# Side-chain changes in a minibinder against UPF0251 protein KGY68_00680

A loop phenylalanine stands out in the binding site on the archaeal UPF0251 protein KGY68_00680. Around it lie aliphatic side chains from helices and strands, bordered by charged residues. Changes to a 71-residue minibinder for this site were each made on the best design so far, here called the template. Nothing was tested in the laboratory: all structures and effects on binding are computed predictions.

Target sequence: MPRRRRGKRRGRRRGKRRVAKVPDKRVFSPESDEETPTISLKVEEVEALRLVDRENLTQEEAAGEMGVCRKTLWNDLKSARKKVAEALTEGKTIRIEGGSYSLK

Starting binder sequence: MDEEEEILVEAASRLLTLALDRASERAREELRRLFERAHRRFKRNGVSPRSIRRFERLFRSLARAMERELS

Predicted complex (target, then binder):
């Protein structure tokens, strides 16, 4: 699959996303009775899900909250949704870890 | 992503992001309410039993984490 936004013109190191809070709780399993493979959600991916799917902001509004352009928000959201879908359909554990962000 | 996955992901995202908030009796009640609403939506839309079961397990994991914080 072609990748178009990697290394975009500016903000590579400064492309940190503003997030409201770093989650304290880090691990959730849709399958709980045996060890399962994990999938990692970055903190900024969780923030994109919260703003769009829970708070019902438009992508433009969510991008503004995170201090990024709409395309960056959309990529984070798309990645996050794909990971959640994978966890639900394949029975994987969700681990919240990593990312490149700053607190608001 | 197909329509069934979209419905599941939207619901799971709401539960997950709510569960990351500071635990409270009100957050516990809201988590249950969101789960029950999603469960009814899944049945109306013919979401597979396997996917519903996995969603239920996610809900229980989130609820247990919240219970541990409250206790």
């Amino acid at each position: 699959m072609p990748r178009r936004r990697r290394g975009k013109r500016r903000g590579r190191r400064r492309g940190k996303r503003r997030v409201a809070k770093v989650p304290d709780k880090r691990v959730f399993s849709p399958e709980s009775d045996e060890e399962t493979p994990t999938i990692s959600l970055k903190v900024e991916e969780v923030e994109a899900l919260r703003l769009v799917d829970r708070e019902n902001l438009t992508q433009e509004e969510a991008a503004g909250e995170m201090g990024v352009c709409r395309k960056t928000l959309w990529n984070d959201l798309k990645s996050a949704r794909k990971k959640v879908a994978e966890a639900l359909t394949e029975g994987k554990t969700i681990r919240i870890e990593g990312g490149s962000y700053s607190l608001k | 992503m197909d329509e069934e996955e979209e419905i599941l992901v939207e619901a799971a995202s709401r539960l997950l992001t709510l569960a990351l908030d500071r635990a409270s009796e009100r957050a516990r009640e809201e988590l249950r309410r969101l789960f029950e609403r999603a469960h009814r939506r899944f049945k109306r839309n013919g979401v597979s039993p396997r996917s519903i079961r996995r969603f239920e397990r996610l809900f229980r994991s989130l609820a247990r984490a919240m219970e541990r914080e409250l206790s």

The binder met the target mainly through helices 1 and 3, with Leu16, Leu20 and Leu62 gathered around the target's Phe28.

## 1. Glu10Arg and Asp21Glu

Glu10, in binder helix 1, had no steady target contact, while Asp21, in the following loop, formed a salt bridge with the target's Arg54. The variant was a better predicted binder and became the template.

Arg10 formed a salt bridge with the target's Asp53, despite lying near its positive Arg81. Glu21 kept the bridge to the target's Arg54, added one to its Lys21 and made a backbone hydrogen bond with its Lys25. Better charge pairing probably helped, although neither change can be credited alone.

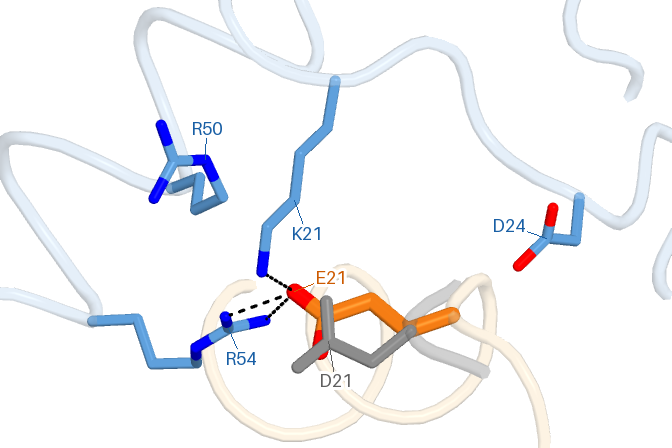
Asp21Glu near the target's Lys21, Asp24, Arg50 and Arg54, with the old side chain gray, the new one orange and target residues blue. The close-ups each come from a single predicted structure, whose polar contacts are dashed; the discussion ignores those that don't recur across predictions.

## 2. Val9Asp

Val9, in helix 1, rested against Arg81, Val84 and Ala85 on a target helix. Aspartate here was predicted to be strongly deleterious and was discarded.

No reliable complex emerged. Burying a carboxylate against valine and alanine would strip it of water, a cost the nearby arginine presumably could not repay.

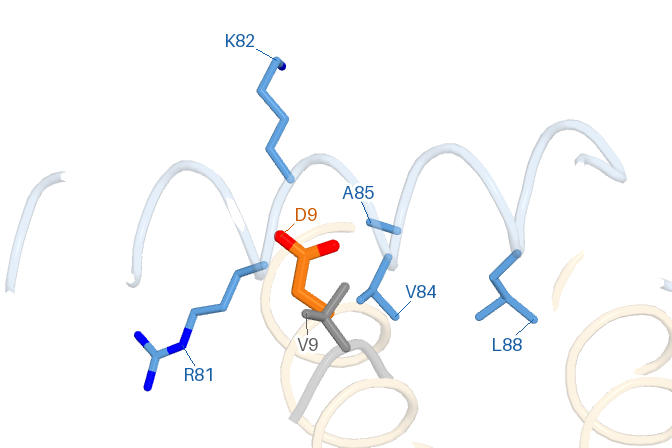
Val9Asp beside the target's Arg81, Val84, Ala85 and Leu88.

## 3. Leu16Glu and Arg22Gly

Leu16, in helix 1, touched the target's Phe28 and Ile94, and the binder's loop residue Arg22 made a backbone hydrogen bond with the target's Asp24. This pair scored far below the template and was dropped.

The binder's placement became uncertain. A charge between two hydrophobic side chains was the likelier cause, but glycine may also have loosened the loop.

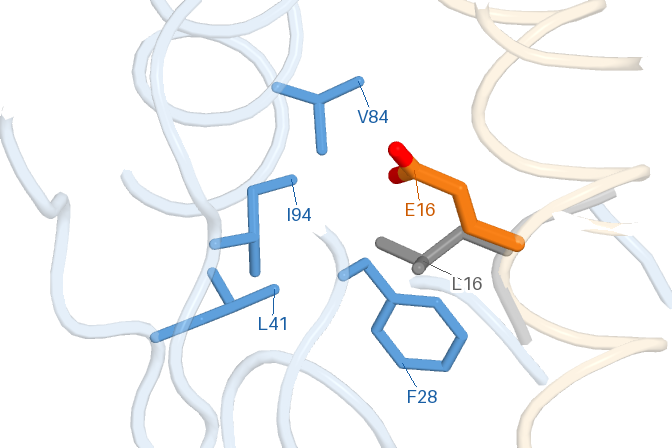
Leu16Glu among the target's Phe28, Leu41, Val84 and Ile94.

## 4. Leu62Glu and Glu69Gln

In helix 3, Leu62 lay against the target's Phe28, and Glu69 formed a salt bridge with its Lys25. The result was a much poorer predicted binder, so the template stood.

The complex could not be modelled with confidence. Glutamate would be an unsuitable cover for an aromatic ring, and glutamine cannot form a salt bridge; either could have contributed.

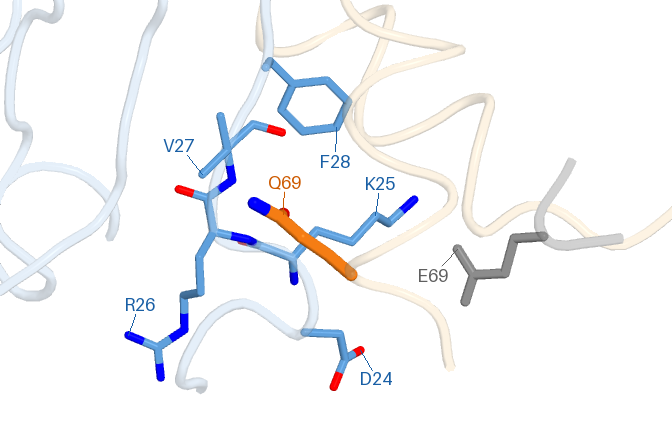
Glu69Gln near target residues Asp24 to Phe28, with the variant laid onto the earlier design's pose.

## 5. Arg54Glu

The binder's Arg54, in helix 3, touched the target's Thr89 and hydrogen-bonded to its backbone. Reversing the charge was predicted to be neutral, and the change was not adopted.

Glu54 lost the hydrogen bond but lay against the target's Leu88 and Thr89. This position apparently depended little on either that bond or the sign of its charge.

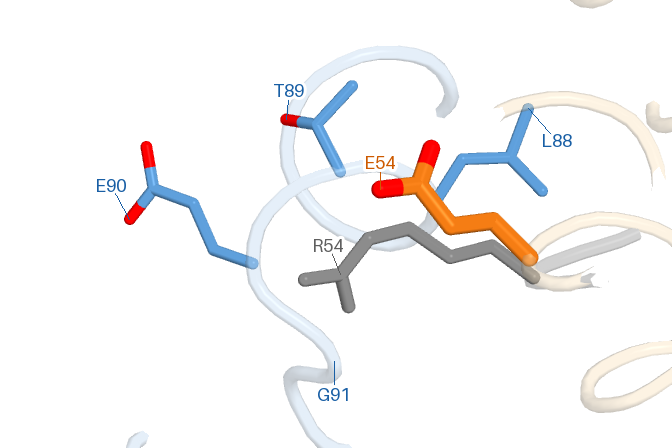
The binder's Arg54Glu beside the target's Leu88, Thr89, Glu90 and Gly91.

## 6. Arg14Tyr

Arg14, in helix 1, contacted the target's Asp53 and Arg54 and hydrogen-bonded to the Asp53 backbone. With tyrosine, the design scored far below the template, which was retained.

Tyr14 touched only the target's Arg54. Elsewhere, the binder's Glu5 left the target's Ala85, Leu16 left its Ile94, and Thr17 lost a hydrogen bond to its Arg54. The flexible arginine may therefore have helped seat the whole helix in a way the rigid ring could not.

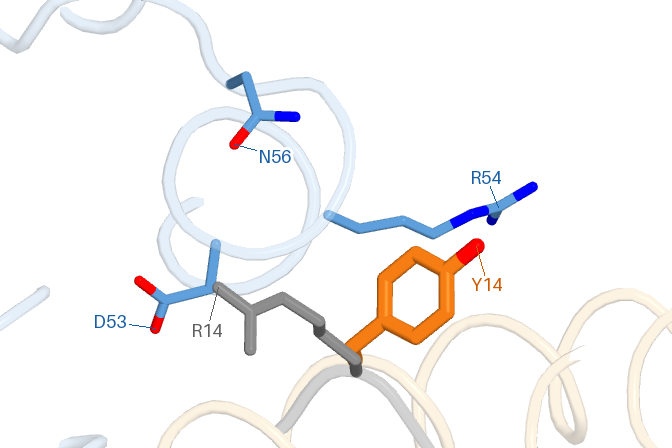
Arg14Tyr beside the target's Asp53, Arg54 and Asn56.

## 7. Glu5Leu and Ser13Ile

Both positions lay in helix 1, Glu5 against the target's Ala85 and Ser13 against its Leu49 and Asp53. The variant scored about level with the template and did not replace it.

Leu5 met the target's Thr89, Ile13 added contact with its Val84, and the binder's Leu8 reached its Leu88. However, the binder's Met1 and Val9 both left the target's Arg81. Gains and losses in packing may have cancelled.

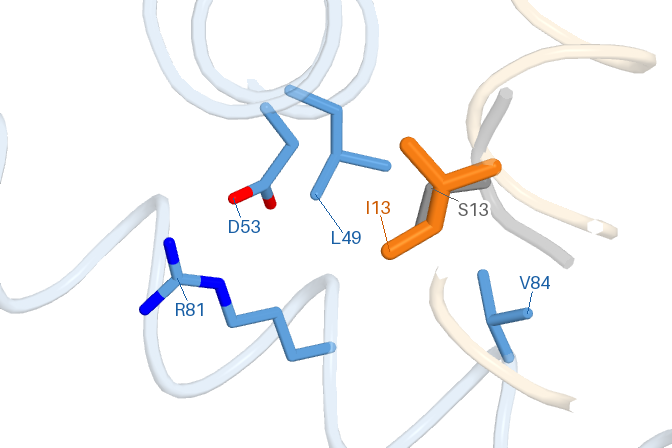
Ser13Ile among the target's Leu49, Asp53, Arg81 and Val84.

## 8. Arg57Lys and Glu69Gln

In helix 3, Arg57 rested on the target's Pro30 and Glu31, and Glu69 paired with its Lys25. The combination was predicted to be deleterious and was set aside.

Lys57 formed a salt bridge with the target's Glu31, while Gln69 offered its Lys25 a hydrogen bond in place of a bridge. The binder's Leu20 and Glu21 lost their backbone hydrogen bonds to the target loop, and Glu21 its bridge to the target's Lys21. A looser hold on that loop was a plausible cause, though not one traceable to a single change.

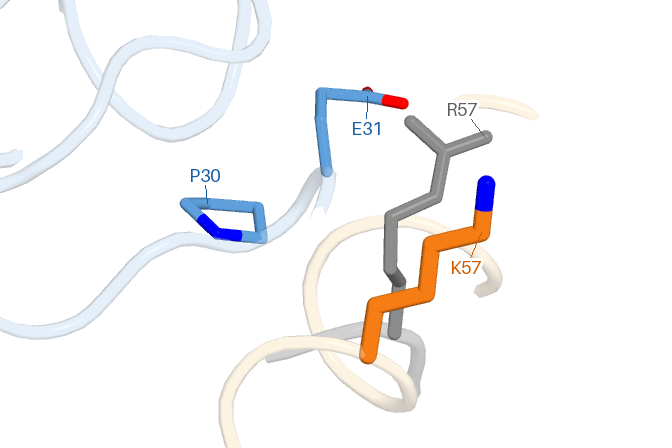
Arg57Lys beside the target's Pro30 and Glu31.

## 9. Leu20Glu and Glu69Leu

Leu20, at the end of helix 1, sat among the target's Pro23, Lys25, Phe28, Val46 and Ile96, with a backbone hydrogen bond to its Asp24. Glu69 was bridged to the target's Lys25. Predicted binding fell far below the template's, and neither change was kept.

No dependable binding geometry was found. A carboxylate in this largely nonpolar pocket was probably costly, perhaps compounded by removal of the salt bridge.

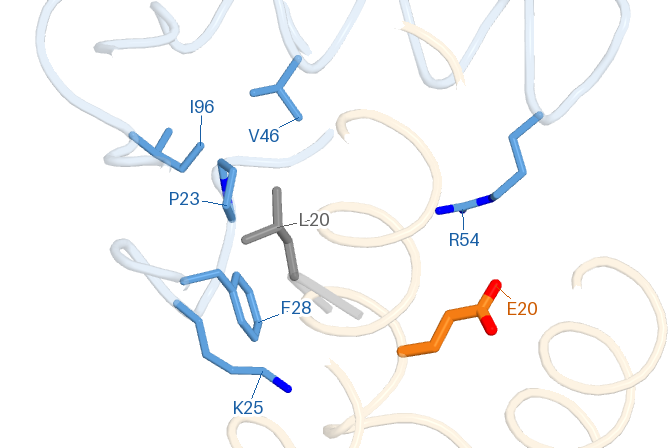
Leu20Glu near the target's Pro23, Phe28, Val46 and Ile96, with the variant laid onto the earlier design's pose.

## 10. Ser13Val

Here Ser13, lying against the target's Leu49 and Asp53, was changed alone. Valine gave a much poorer predicted binder and was rejected.

Val13 touched the target's Leu49 and Val84 but no longer its Asp53, and the neighbouring binder Arg14 lost its hydrogen bond to the Asp53 backbone. Disturbance of this polar anchor might explain the drop. Branching alone could not, since isoleucine had been tolerated alongside Glu5Leu.

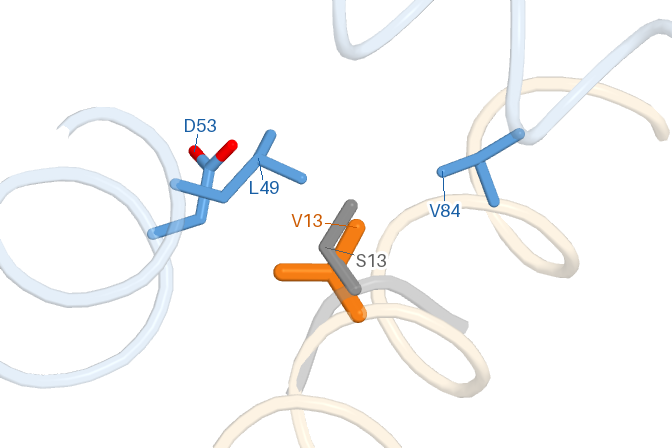
Ser13Val among the target's Leu49, Asp53 and Val84.

## 11. Leu20Tyr and Glu21His

Leu20 occupied the pocket beside the target's Phe28, and Glu21 bridged to its Lys21 and Arg54. This variant scored below the template and went no further.

Tyr20 kept most of the leucine's contacts and made backbone hydrogen bonds with the target's Asp24 and Lys25. His21 merely touched the target's Lys21, and the binder's Ala65 left its Phe28. The missing salt bridges or the bulkier ring could each have been responsible.

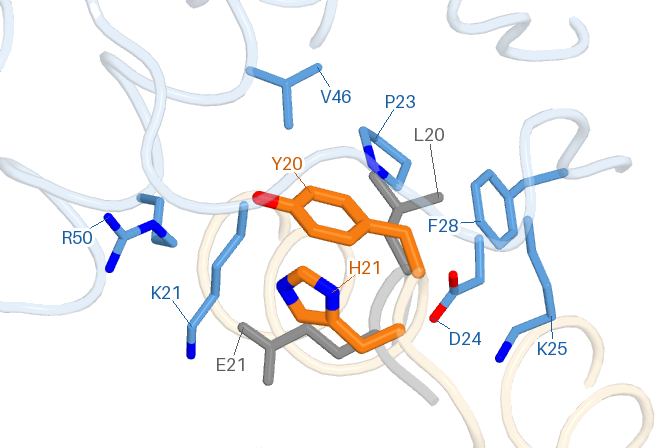
Leu20Tyr and Glu21His near the target's Lys21, Pro23, Lys25, Phe28 and Val46.

## 12. Leu20Ala

The same leucine, which reached the target's Phe28, Val46 and Ile96, was next cut back to a methyl group. The change was predicted to be beneficial, and this variant became the template.

Ala20 packed only against the target's Pro23, but its backbone hydrogen-bonded to both Asp24 and Lys25 of that loop. In helix 3, Arg57 gained a hydrogen bond to the target's Leu88 backbone, and Arg64 exchanged a bridge with its Glu31 for bonds to its Ser29 and Pro30 backbone. The smaller residue may have let the binder settle more comfortably. The extra Lys25 bond was unlikely to be the whole reason, as Tyr20 had made it too.

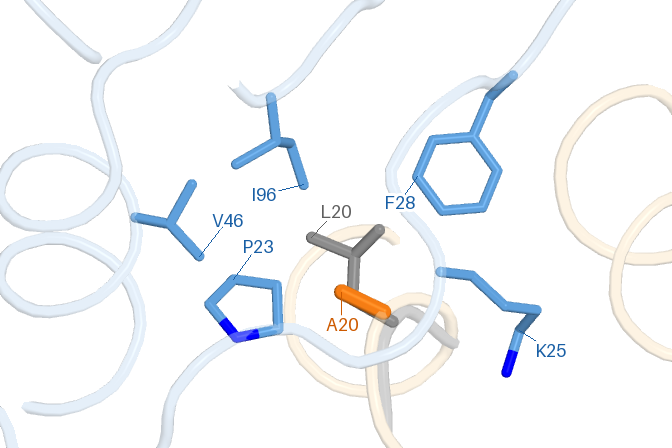
Leu20Ala near the target's Pro23, Lys25, Phe28, Val46 and Ile96.

## 13. Ser13Leu

Ser13 still sat against the target's Leu49 and Asp53. Leucine in its place scored far below the new template and was not carried forward.

Leu13 kept both contacts and reached the target's Val84, but the binder's Val9 lost that residue and, like Met1, left the target's Arg81. The added bulk may have displaced the start of helix 1, although the contacts did not fully explain why the isoleucine variant had fared better.

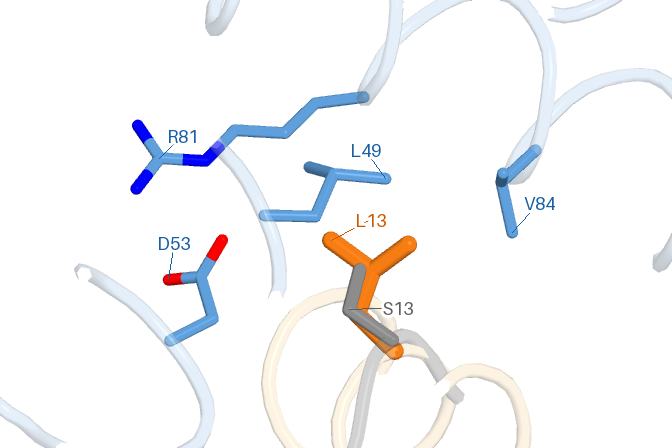
Ser13Leu among the target's Leu49, Asp53, Arg81 and Val84.

## 14. Ala20Lys and Glu69Lys

Ala20 touched the target's Pro23 and bonded to the adjoining backbone, while Glu69 paired with the target's Lys25 near its Asp24. The two lysines were predicted to be severely deleterious, leaving the template unchanged.

The model gave no trustworthy complex. Lys20 would bring length and charge to a nonpolar pocket, and Lys69 would face another lysine; their effects could not be separated.

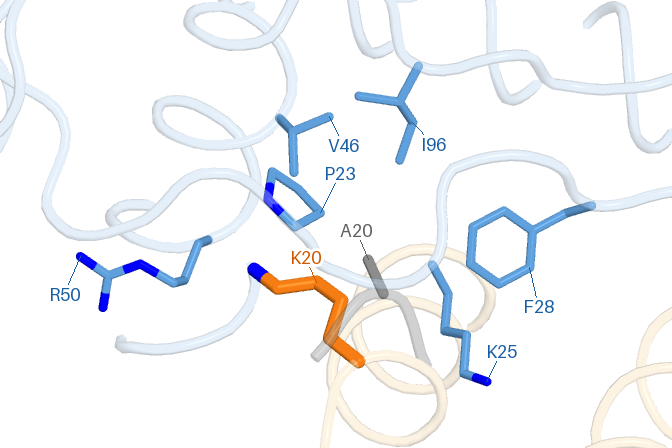
Ala20Lys near the target's Pro23, Lys25, Phe28, Val46, Arg50 and Ile96.

## 15. Leu58Phe and Glu69Ala

In helix 3, Leu58 lay on the target's Leu88, and Glu69 held its bridge to the target's Lys25. Together the changes were neutral for predicted binding and were not retained.

Phe58 extended to the target's Ile94. Ala69 still touched the target's Lys25, but the binder's Ala19 and Glu21 lost their backbone hydrogen bonds to it. Either the salt bridge was dispensable, or added packing and removal of an acid near the target's Asp24 offset its loss.

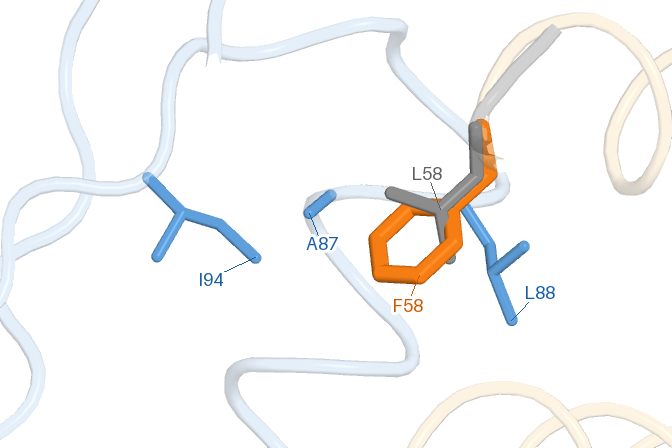
Leu58Phe beside the target's Ala87, Leu88 and Ile94.

## 16. Ser13Leu and Glu21Arg

Ser13 contacted the target's Leu49 and Asp53, and Glu21 bridged to its Lys21 and Arg54. The variant was a far poorer predicted binder than the template and was discarded.

Unlike Ser13Leu alone, it yielded no reliable complex. This suggested a further penalty from placing arginine between two positive target residues.

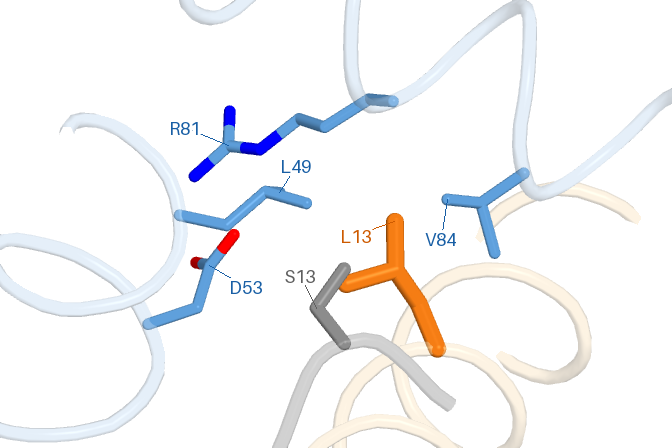
Ser13Leu near the target's Leu49, Asp53, Arg81 and Val84.

## What the predictions favored

The best design was variant 12, carrying Glu10Arg, Leu20Ala and Asp21Glu, and it was a far better predicted binder than the starting design.

Final binder sequence: MDEEEEILVRAASRLLTLAAERASERAREELRRLFERAHRRFKRNGVSPRSIRRFERLFRSLARAMERELS

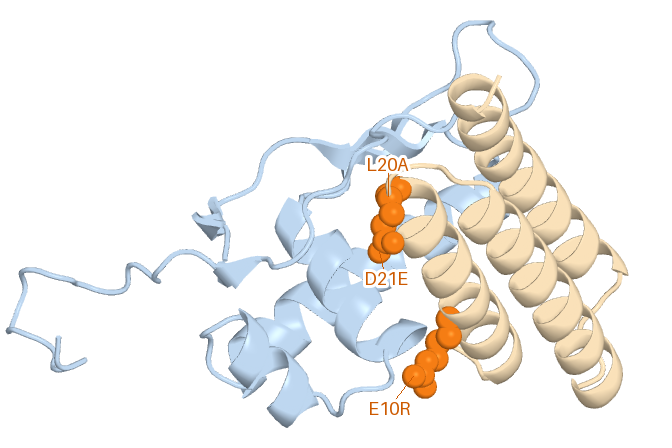
The final complex, with the target pale blue, the binder pale orange and side chains that differ from the start shown as orange spheres.

The predictions favored a nonpolar centre, with binder Val9 against the target's Val84 and Ala85, and Leu16 and Leu62 against its Phe28. Every variant with an acid at these positions scored far below its template, although only Val9Asp was examined alone.

Around that centre, they favored matched charges and backbone hydrogen bonds: binder Arg10 and Arg14 at the target's Asp53, and glutamate at binder position 21 between the target's Lys21 and Arg54. Binder position 54 tolerated charge reversal, and positions 58 and 69 tolerated a joint change.

More bulk was not reliably rewarded. Alanine was preferred to leucine at binder position 20, and serine to valine or leucine at position 13. On these predictions, a binder should avoid charge in the nonpolar pockets, a positive residue at position 21, tyrosine at position 14, and added packing that displaces neighbouring contacts.